The target was a DUF4124 domain-containing protein from Gammaproteobacteria.

Target sequence: MYKTKAIKRLSLLLTISLFSVHALAQHVYYRYLNEEGVKVLGQSIPPEYAQAGYEVLNASGQVIKVVPPAPSDEDIARNAAEREIQQIYARLKRRYSAAEDIEDAKHRRLKNIDTNIAILNGNISGLKREINKQMSKAADFERRGVNIPKQLLDKLDNTRAELAVAEEILAIREKEYQEVIAKYDQDKALFEKGRALEKNTRAKFE

Starting minibinder sequence: SDAERSRLVIRLARLQAEVFKAIDDPDDEDAKEAVAEIFRELAKQAKDFPGDPTVTLLVSQIEEQLRELFS

Modelled complex:
């Protein structure tokens, strides 16, 4: 049992050693374009010429590897932009099946904002009428030379504070209307770009 | 009262804007829980105005939006 394992291990080690000797004797050559645009063959490639791409050949002259040109700065920037669009598209696909679904979501949200604006405007009008009524009552006390009741002053202060909050929320909703248009239009455009990139990727592999 | 109704309407309108912001960033679980808690409080107050068409509309819209948020 031990002698059989020892023989197999010795045979394996001898086989590996013979393969290692053959690997150390291997020669490769590089075929690349020089500064004049001429293909040259060498045992090494100067770093300044590697960026245009090159071929690696074995000792018998067969091409064993093709190294493509390095991407340009424009290629790097375009590829980064496309990856970002693909990430955004993947996120949008979790919520939407088509670009039309994004358009539908935009319209629902804009309709909701319009309804809120109408409700707030009605509420603001009511608050303004109540303030005018309270001020008229206060003026009647002043004309009579009587102190305005504290309860009336407190109600007026509270109604004015409510009006200020309602006007603040109205302004927020009015600003949001334009922001929603811009956001959903951008999302729809990015969804369409992402779908186009996905289609082009599948076409390349057919 | 009219004043209590007015404050509730204003708060419901503000809450609805916050729920839409949470729908835009659904991974923010703290925001989702915050808007749900505020709605539970405002929905309780809305029971004081059962025939009010504006309060009923706002509560119904926010309920629908919260179902979307938690779907």
């Amino acid at each position: 049992m031990y002698k059989t394992k020892a023989i197999k291990r010795l045979s394996l080690l001898l086989t590996i050693s013979l393969f290692s000797v053959h690997a150390l004797a291997q020669h490769v050559y590089y075929r690349y374009l020089n500064e004049e645009g001429v293909k040259v063959l060498g045992q090494s490639i100067p770093p300044e010429y590697a960026q245009a791409g090159y071929e690696v050949l074995n000792a018998s002259g067969q091409v064993i590897k093709v190294v493509p040109p390095a991407p340009s700065d424009e290629d790097i920037a375009r590829n980064a932009a496309e990856r970002e669009i693909q990430q955004i598209y993947a996120r949008l696909k979790r919520r939407y099946s088509a670009a039309e679904d994004i358009e539908d979501a935009k319209h629902r949200r804009l309709k909701n904002i319009d309804t809120n604006i109408a409700i707030l405007n009605g509420n603001i009008s009511g608050l303004k009428r109540e303030i005018n009524k309270q001020m008229s009552k206060a003026a009647d006390f002043e004309r009579r030379g009587v102190n305005i009741p504290k309860q009336l002053l407190d109600k007026l202060d509270n109604t004015r504070a409510e009006l200020a909050v309602a006007e603040e929320i109205l302004a927020i909703r009015e600003k949001e209307y334009q922001e929603v248009i811009a956001k959903y239009d951008q999302d729809k455009a990015l969804f369409e770009k992402g779908r186009a990139l996905e289609k082009n990727t599948r076409a390349k592999f057919e | 009262s009219d004043a209590e109704r007015s404050r509730l309407v204003i708060r419901l309108a503000r809450l609805q804007a916050e729920v839409f912001k949470a729908i835009d960033d659904p991974d923010d679980e703290d925001a989702k829980e915050a808007v749900a808690e505020i709605f539970r409080e405002l929905a309780k107050q809305a029971k004081d105005f059962p025939g009010d068409p504006t309060v009923t509309l706002l509560v119904s819209q926010i309920e629908e939006q919260l179902r979307e948020l938690f779907s």

All structures here were modeled, and every effect on binding is a computed estimate that has not been tested in the laboratory.

The first step was I23→D, in helix 1 of the binder. The bottom line was that predicted binding stayed about the same. The isoleucine had only grazed the target's R95, whereas the aspartate formed salt bridges with both R95 and R109. But the binder's neighboring D24 lost its own bridge to R109, so the new charge may partly have taken over an existing job. The starting design stayed in place.

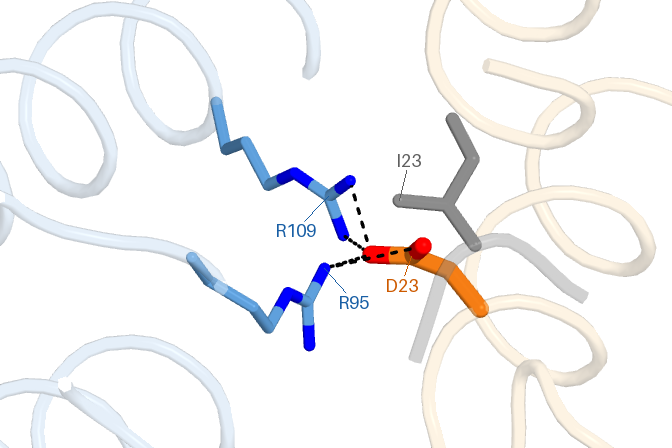
Close-up of I23→D, with the old side chain in gray, the new one in orange, and target residues R95 and R109 in blue. Dashes in these pictures mark polar contacts in a single prediction; the text follows the consensus of the predictions, so the two can differ.

Next came L57→A, in helix 3. For the binder carrying it, association with the target was predicted to be strongly disfavored relative to the starting design. The leucine had made only light contact with the target's T115 and I119, yet with alanine there the binder could not be placed on the target with confidence. Those light contacts hardly explain so large an effect; perhaps the leucine also supported the binder's own helical packing.

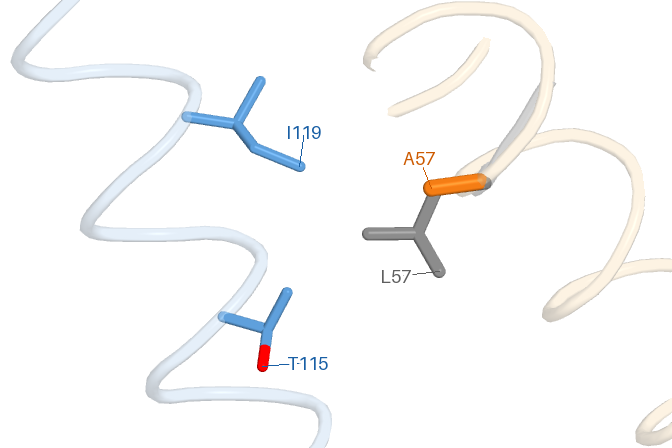
The binder's L57→A mutation beside target residues T115 and I119.

The D24→N variant, back in helix 1, was predicted to bind less tightly than the starting design. The aspartate had formed salt bridges with the target's R109 and K183. Asparagine, nearly the same size but neutral, still rested against K183 and made neither bridge. Because the shape changed so little, the likely lesson was that this basic patch of the target favored the negative charge itself.

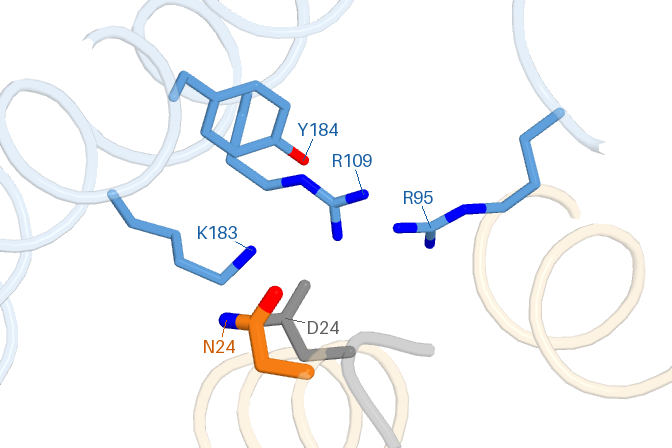
D24→N, shown with R95, R109, K183 and Y184 of the target.

Upon A13→M, also in helix 1, the complex was expected to form less readily. The alanine had sat against the target's L120. Methionine kept that contact, reached N116 and I119, and made a backbone hydrogen bond with R173. Elsewhere along the helix, however, the binder's S6 lost its hydrogen bond to target N123, and its R7 and A17 lost their packing against target E162 and R173, respectively. The longer side chain may have gained its contacts by nudging the rest of the helix out of position.

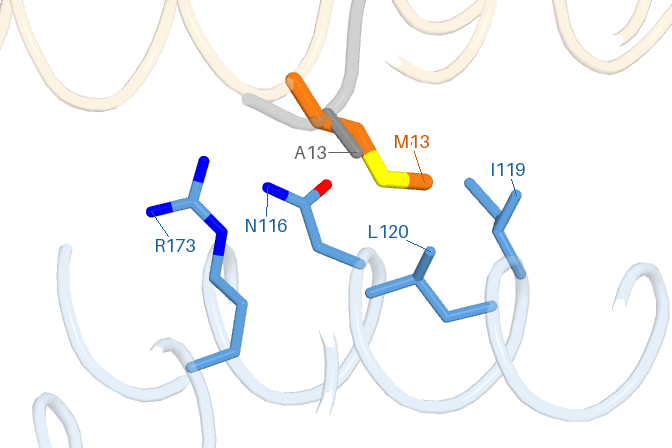
A13→M among target residues N116, I119, L120 and R173.

The following step returned to helix 3 with L57→F, and the bottom line was much poorer predicted binding. The phenylalanine only brushed the target's I119, and over in helix 1 the binder's D24 lost both its packing and its salt bridge with target K183. A loss that far away suggested a shift in how the binder sat. With both a small alanine and a rigid aromatic ring faring badly, this position seemed to need something close to leucine's size and shape.

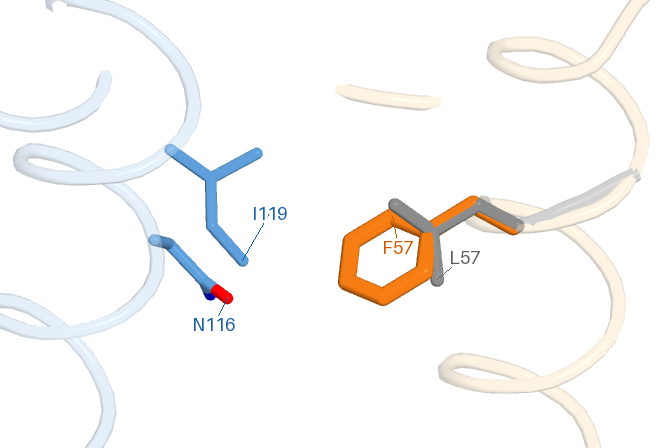
L57→F near target residues N116 and I119, with the old binder laid onto the new pose.

For the binder carrying L58→V, one position along, the modeled association was strongly disfavored relative to the starting design. The leucine had packed against the target's I119, and the valine variant gave no reliable bound arrangement to inspect. Valine is also hydrophobic, but it is shorter, and its branching next to the backbone suits helices less well. Either property could have mattered.

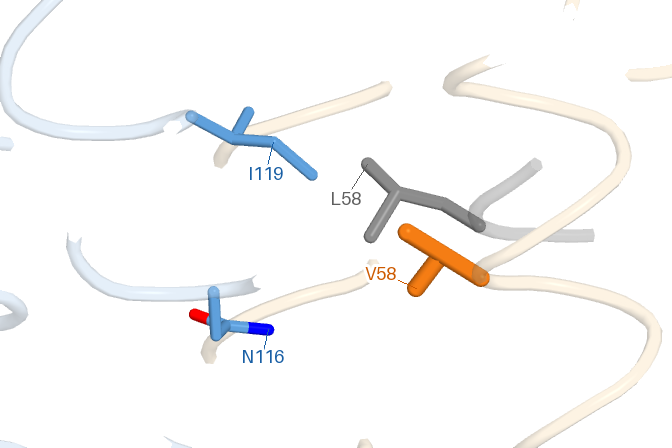
L58→V, with the target's N116 and I119.

The A17→I variant, in helix 1, was predicted to bind more tightly than the starting design. The alanine had contacted the target's R173; isoleucine kept that contact and extended to I172, putting one hydrophobic side chain against another. Nearby, the binder's R14 gained a salt bridge with target E168, and its Q16 gained a hydrogen bond to target R173. Apparently there was space to fill here, and filling it helped the neighboring residues settle. This became the best design so far, and I17 was carried forward.

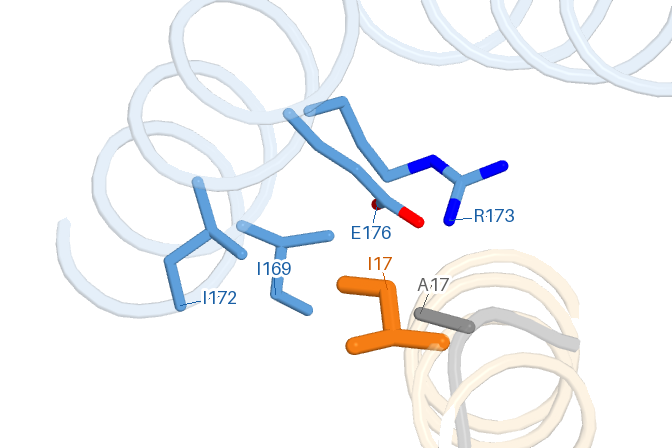
A17→I alongside target residues I169, I172, R173 and E176.

Upon R14→L, made in helix 1 of that new design, the complex was predicted to form far less readily. The arginine had paired with the target's E168 while lying against I169, a dual role that suits a long side chain with a charged tip. Leucine lost the salt bridge and kept only a faint touch on I169. Being hydrophobic was evidently not enough to fit against that isoleucine, although this step alone could not say which loss mattered.

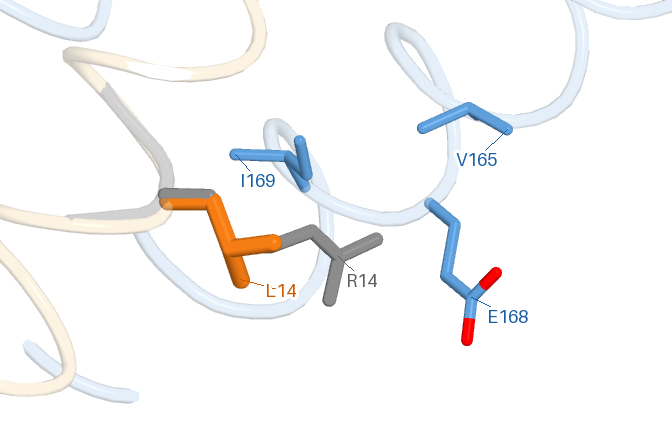
R14→L facing V165, E168 and I169 on the target.

Then came I10→F, a turn earlier in the same helix, and the result was much poorer predicted binding. The isoleucine had nestled against the target's A166, whereas the phenylalanine variant could not be confidently positioned at all. An alanine on a helix surface often leaves a shallow hollow for a partner's side chain, and the ring was plausibly too large or too rigid for this one.

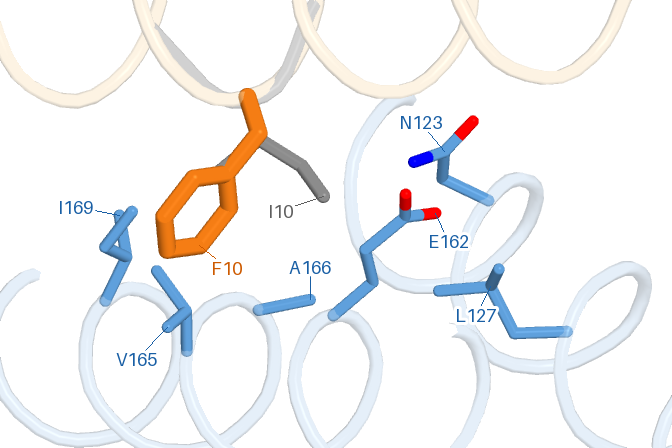
I10→F with target residues including E162, V165, A166 and I169, the variant laid onto the earlier design's pose.

For the binder carrying Q61→H, in helix 3, the computed association was on par with the best design so far. In that design the glutamine only skimmed the target's N112 and T115. Histidine packed more closely against T115, but exchanging one polar side chain for another beside these polar residues brought no clear benefit, and glutamine was retained.

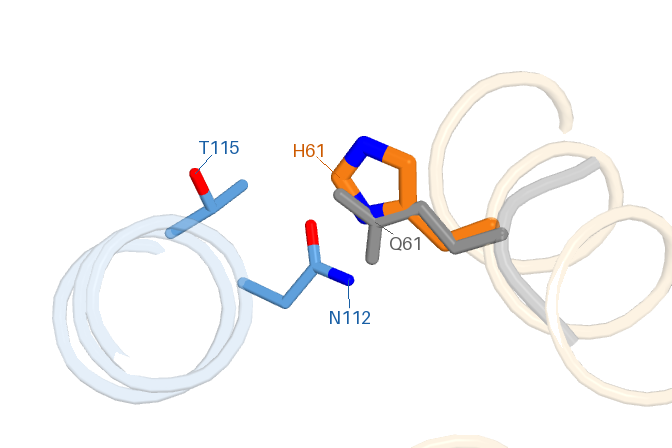
Q61→H next to target residues N112 and T115.

The A13→Q variant was predicted to bind less tightly than the best design so far. In place of alanine's contact with the target's L120, glutamine lay against N116 and formed hydrogen bonds to the N116 backbone and to R173. Methionine and glutamine had now each made new contacts from this helix 1 position, and each had fared worse. Since one is nonpolar and the other polar, size was the likeliest common problem.

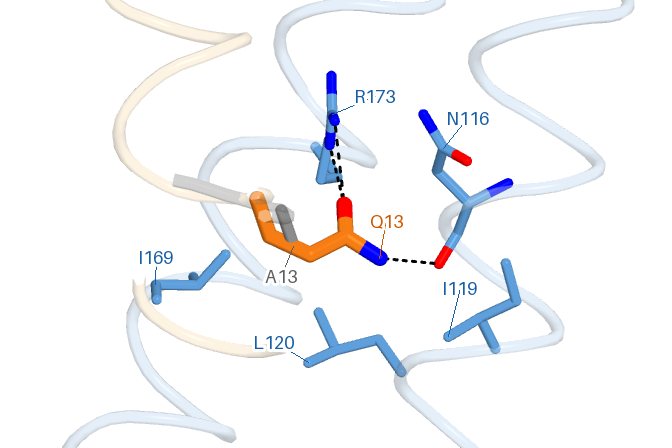
A13→Q amid the target's N116, I119, L120, I169 and R173.

Upon F20→D, farther along helix 1, the complex was predicted to form more readily. The phenylalanine had lain against the target's R109, N112 and R173. Aspartate still packed against R109 and formed salt bridges with both arginines. An aromatic ring can stack on arginine, but a carboxylate offsets its charge, which probably suited this spot better. Elsewhere, the binder's I10 gained packing with target E162 and its Q61 with target T115, while its Q16 gave up the hydrogen bond to R173. The design with both I17 and D20 became the best so far.

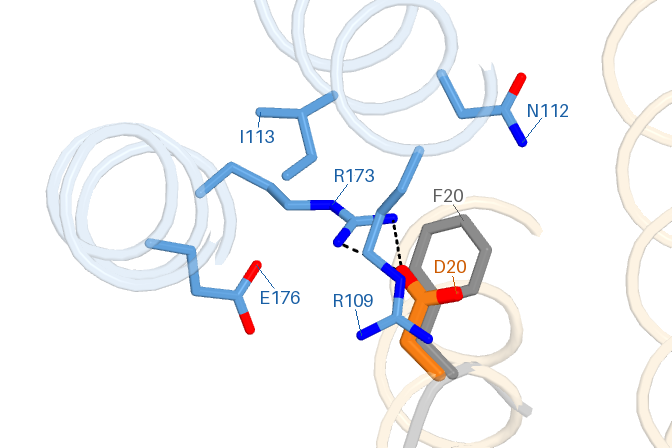
F20→D, shown with target residues R109, N112, I113, R173 and E176.

On that background, the next step was E68→H, near the end of helix 3. The bottom line was essentially unchanged predicted binding. The glutamate had made only glancing contacts with the target's R95, Y96, A105, R108 and Y184, and histidine kept just the one with R108. Despite the nearby arginines, the glutamate had formed no salt bridge, so there was probably little to lose. The mutation was not kept.

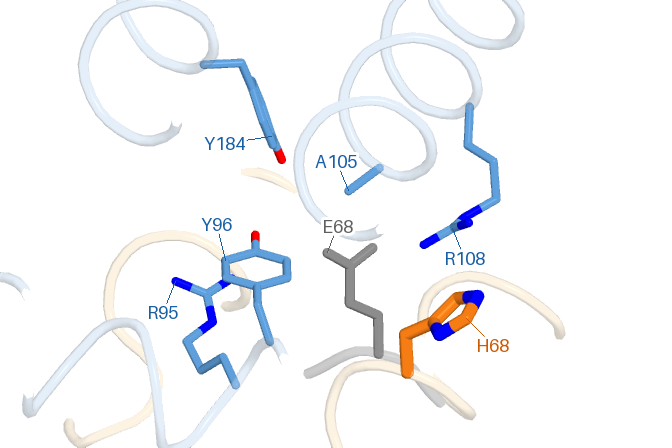
E68→H near R95, Y96, A105, R108 and Y184 of the target.

For the binder carrying Q61→N, the predicted association was level with the best design so far. By now this helix 3 glutamine packed against the target's N112 and T115 and hydrogen-bonded to T115. The shorter asparagine scarcely reached either, while a salt bridge appeared between the binder's D27 and the target's R94. That might have compensated, though the earlier histidine result also suggested a tolerant position. Glutamine stayed.

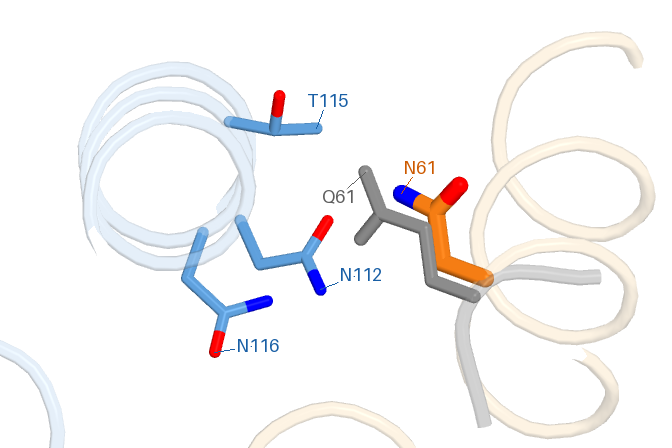
Q61→N beside target residues N112, T115 and N116.

The I10→L variant was expected to bind about as tightly as the best design so far. Leucine preserved isoleucine's packing against the target's E162, V165 and A166 and added I169, while the binder's A13 lost its packing against target L120. Set beside the phenylalanine result, this suggested that the site accepted different branching as long as the side chain stayed similar in size. Isoleucine was retained.

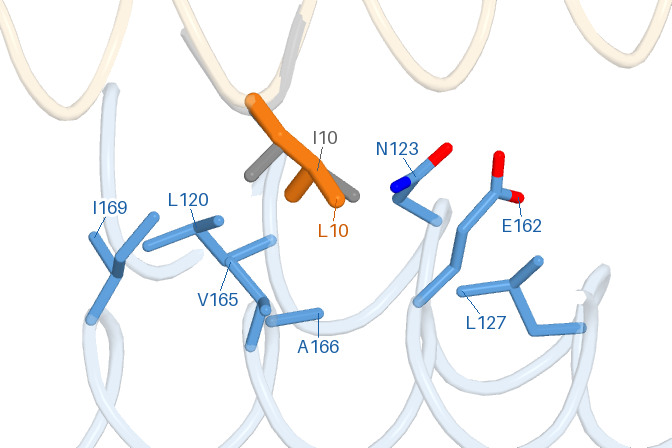
I10→L with target residues including L120, E162, V165, A166 and I169.

Upon R14→Q, the complex was predicted to form about as readily as before, so the best design so far was unchanged. Glutamine lost the salt bridge with the target's E168 but stayed packed against I169, and a backbone hydrogen bond between the binder's I23 and the target's R95 also disappeared. Losing the salt bridge therefore could not, by itself, explain the large penalty for leucine at this position. What arginine and glutamine shared was a flexible, polar-tipped side chain that lay against I169, and that was more likely what counted.

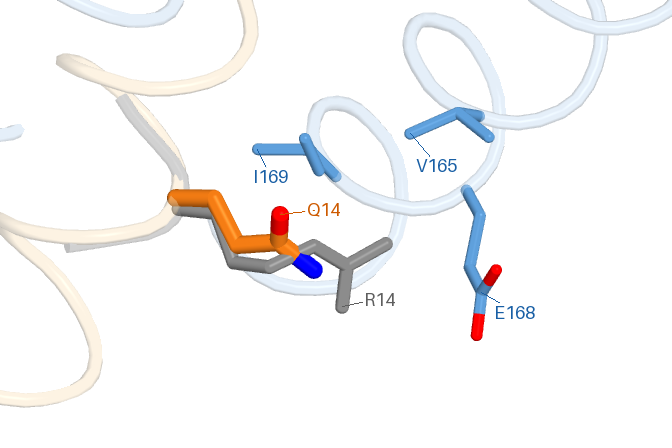
R14→Q opposite the target's V165, E168 and I169.

The best design overall was A17→I/F20→D, which was predicted to bind far better than the starting minibinder.

Final sequence: SDAERSRLVIRLARLQIEVDKAIDDPDDEDAKEAVAEIFRELAKQAKDFPGDPTVTLLVSQIEEQLRELFS

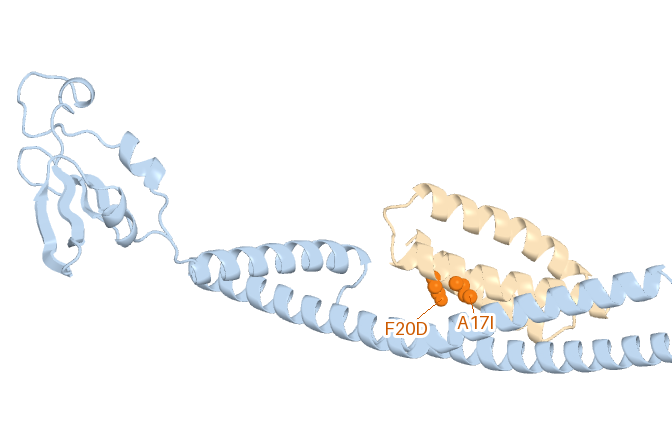
The whole final complex, with the target in pale blue, the binder in pale orange, and the side chains changed by A17→I/F20→D as orange spheres.

So what did this target want from a binder? Along binder helix 1, the predictions favored side chains sized to their sites: isoleucine or leucine at position 10 against target V165 and A166, a small alanine at 13 against L120, and a larger isoleucine at 17 against I172 and R173. At binder position 14 they favored arginine or glutamine lying along target I169. Farther along they favored negative charge, with the binder's D20 bridging target R109 and R173, and its D24 bridging R109 and K183. On helix 3, they favored leucines at 57 and 58, against target T115 and I119.

Binder positions 23, 61 and 68 tolerated the mutations tried, without a predicted gain. The changes to avoid, according to the models, were an aromatic ring at 10 or 57, a longer side chain at 13, leucine at 14, loss of the charge at 24, and shortening of the leucine at 57 or 58. Extra contacts alone were a poor guide: the predictions favored new packing and charge pairing where the rest of the interface could accommodate them.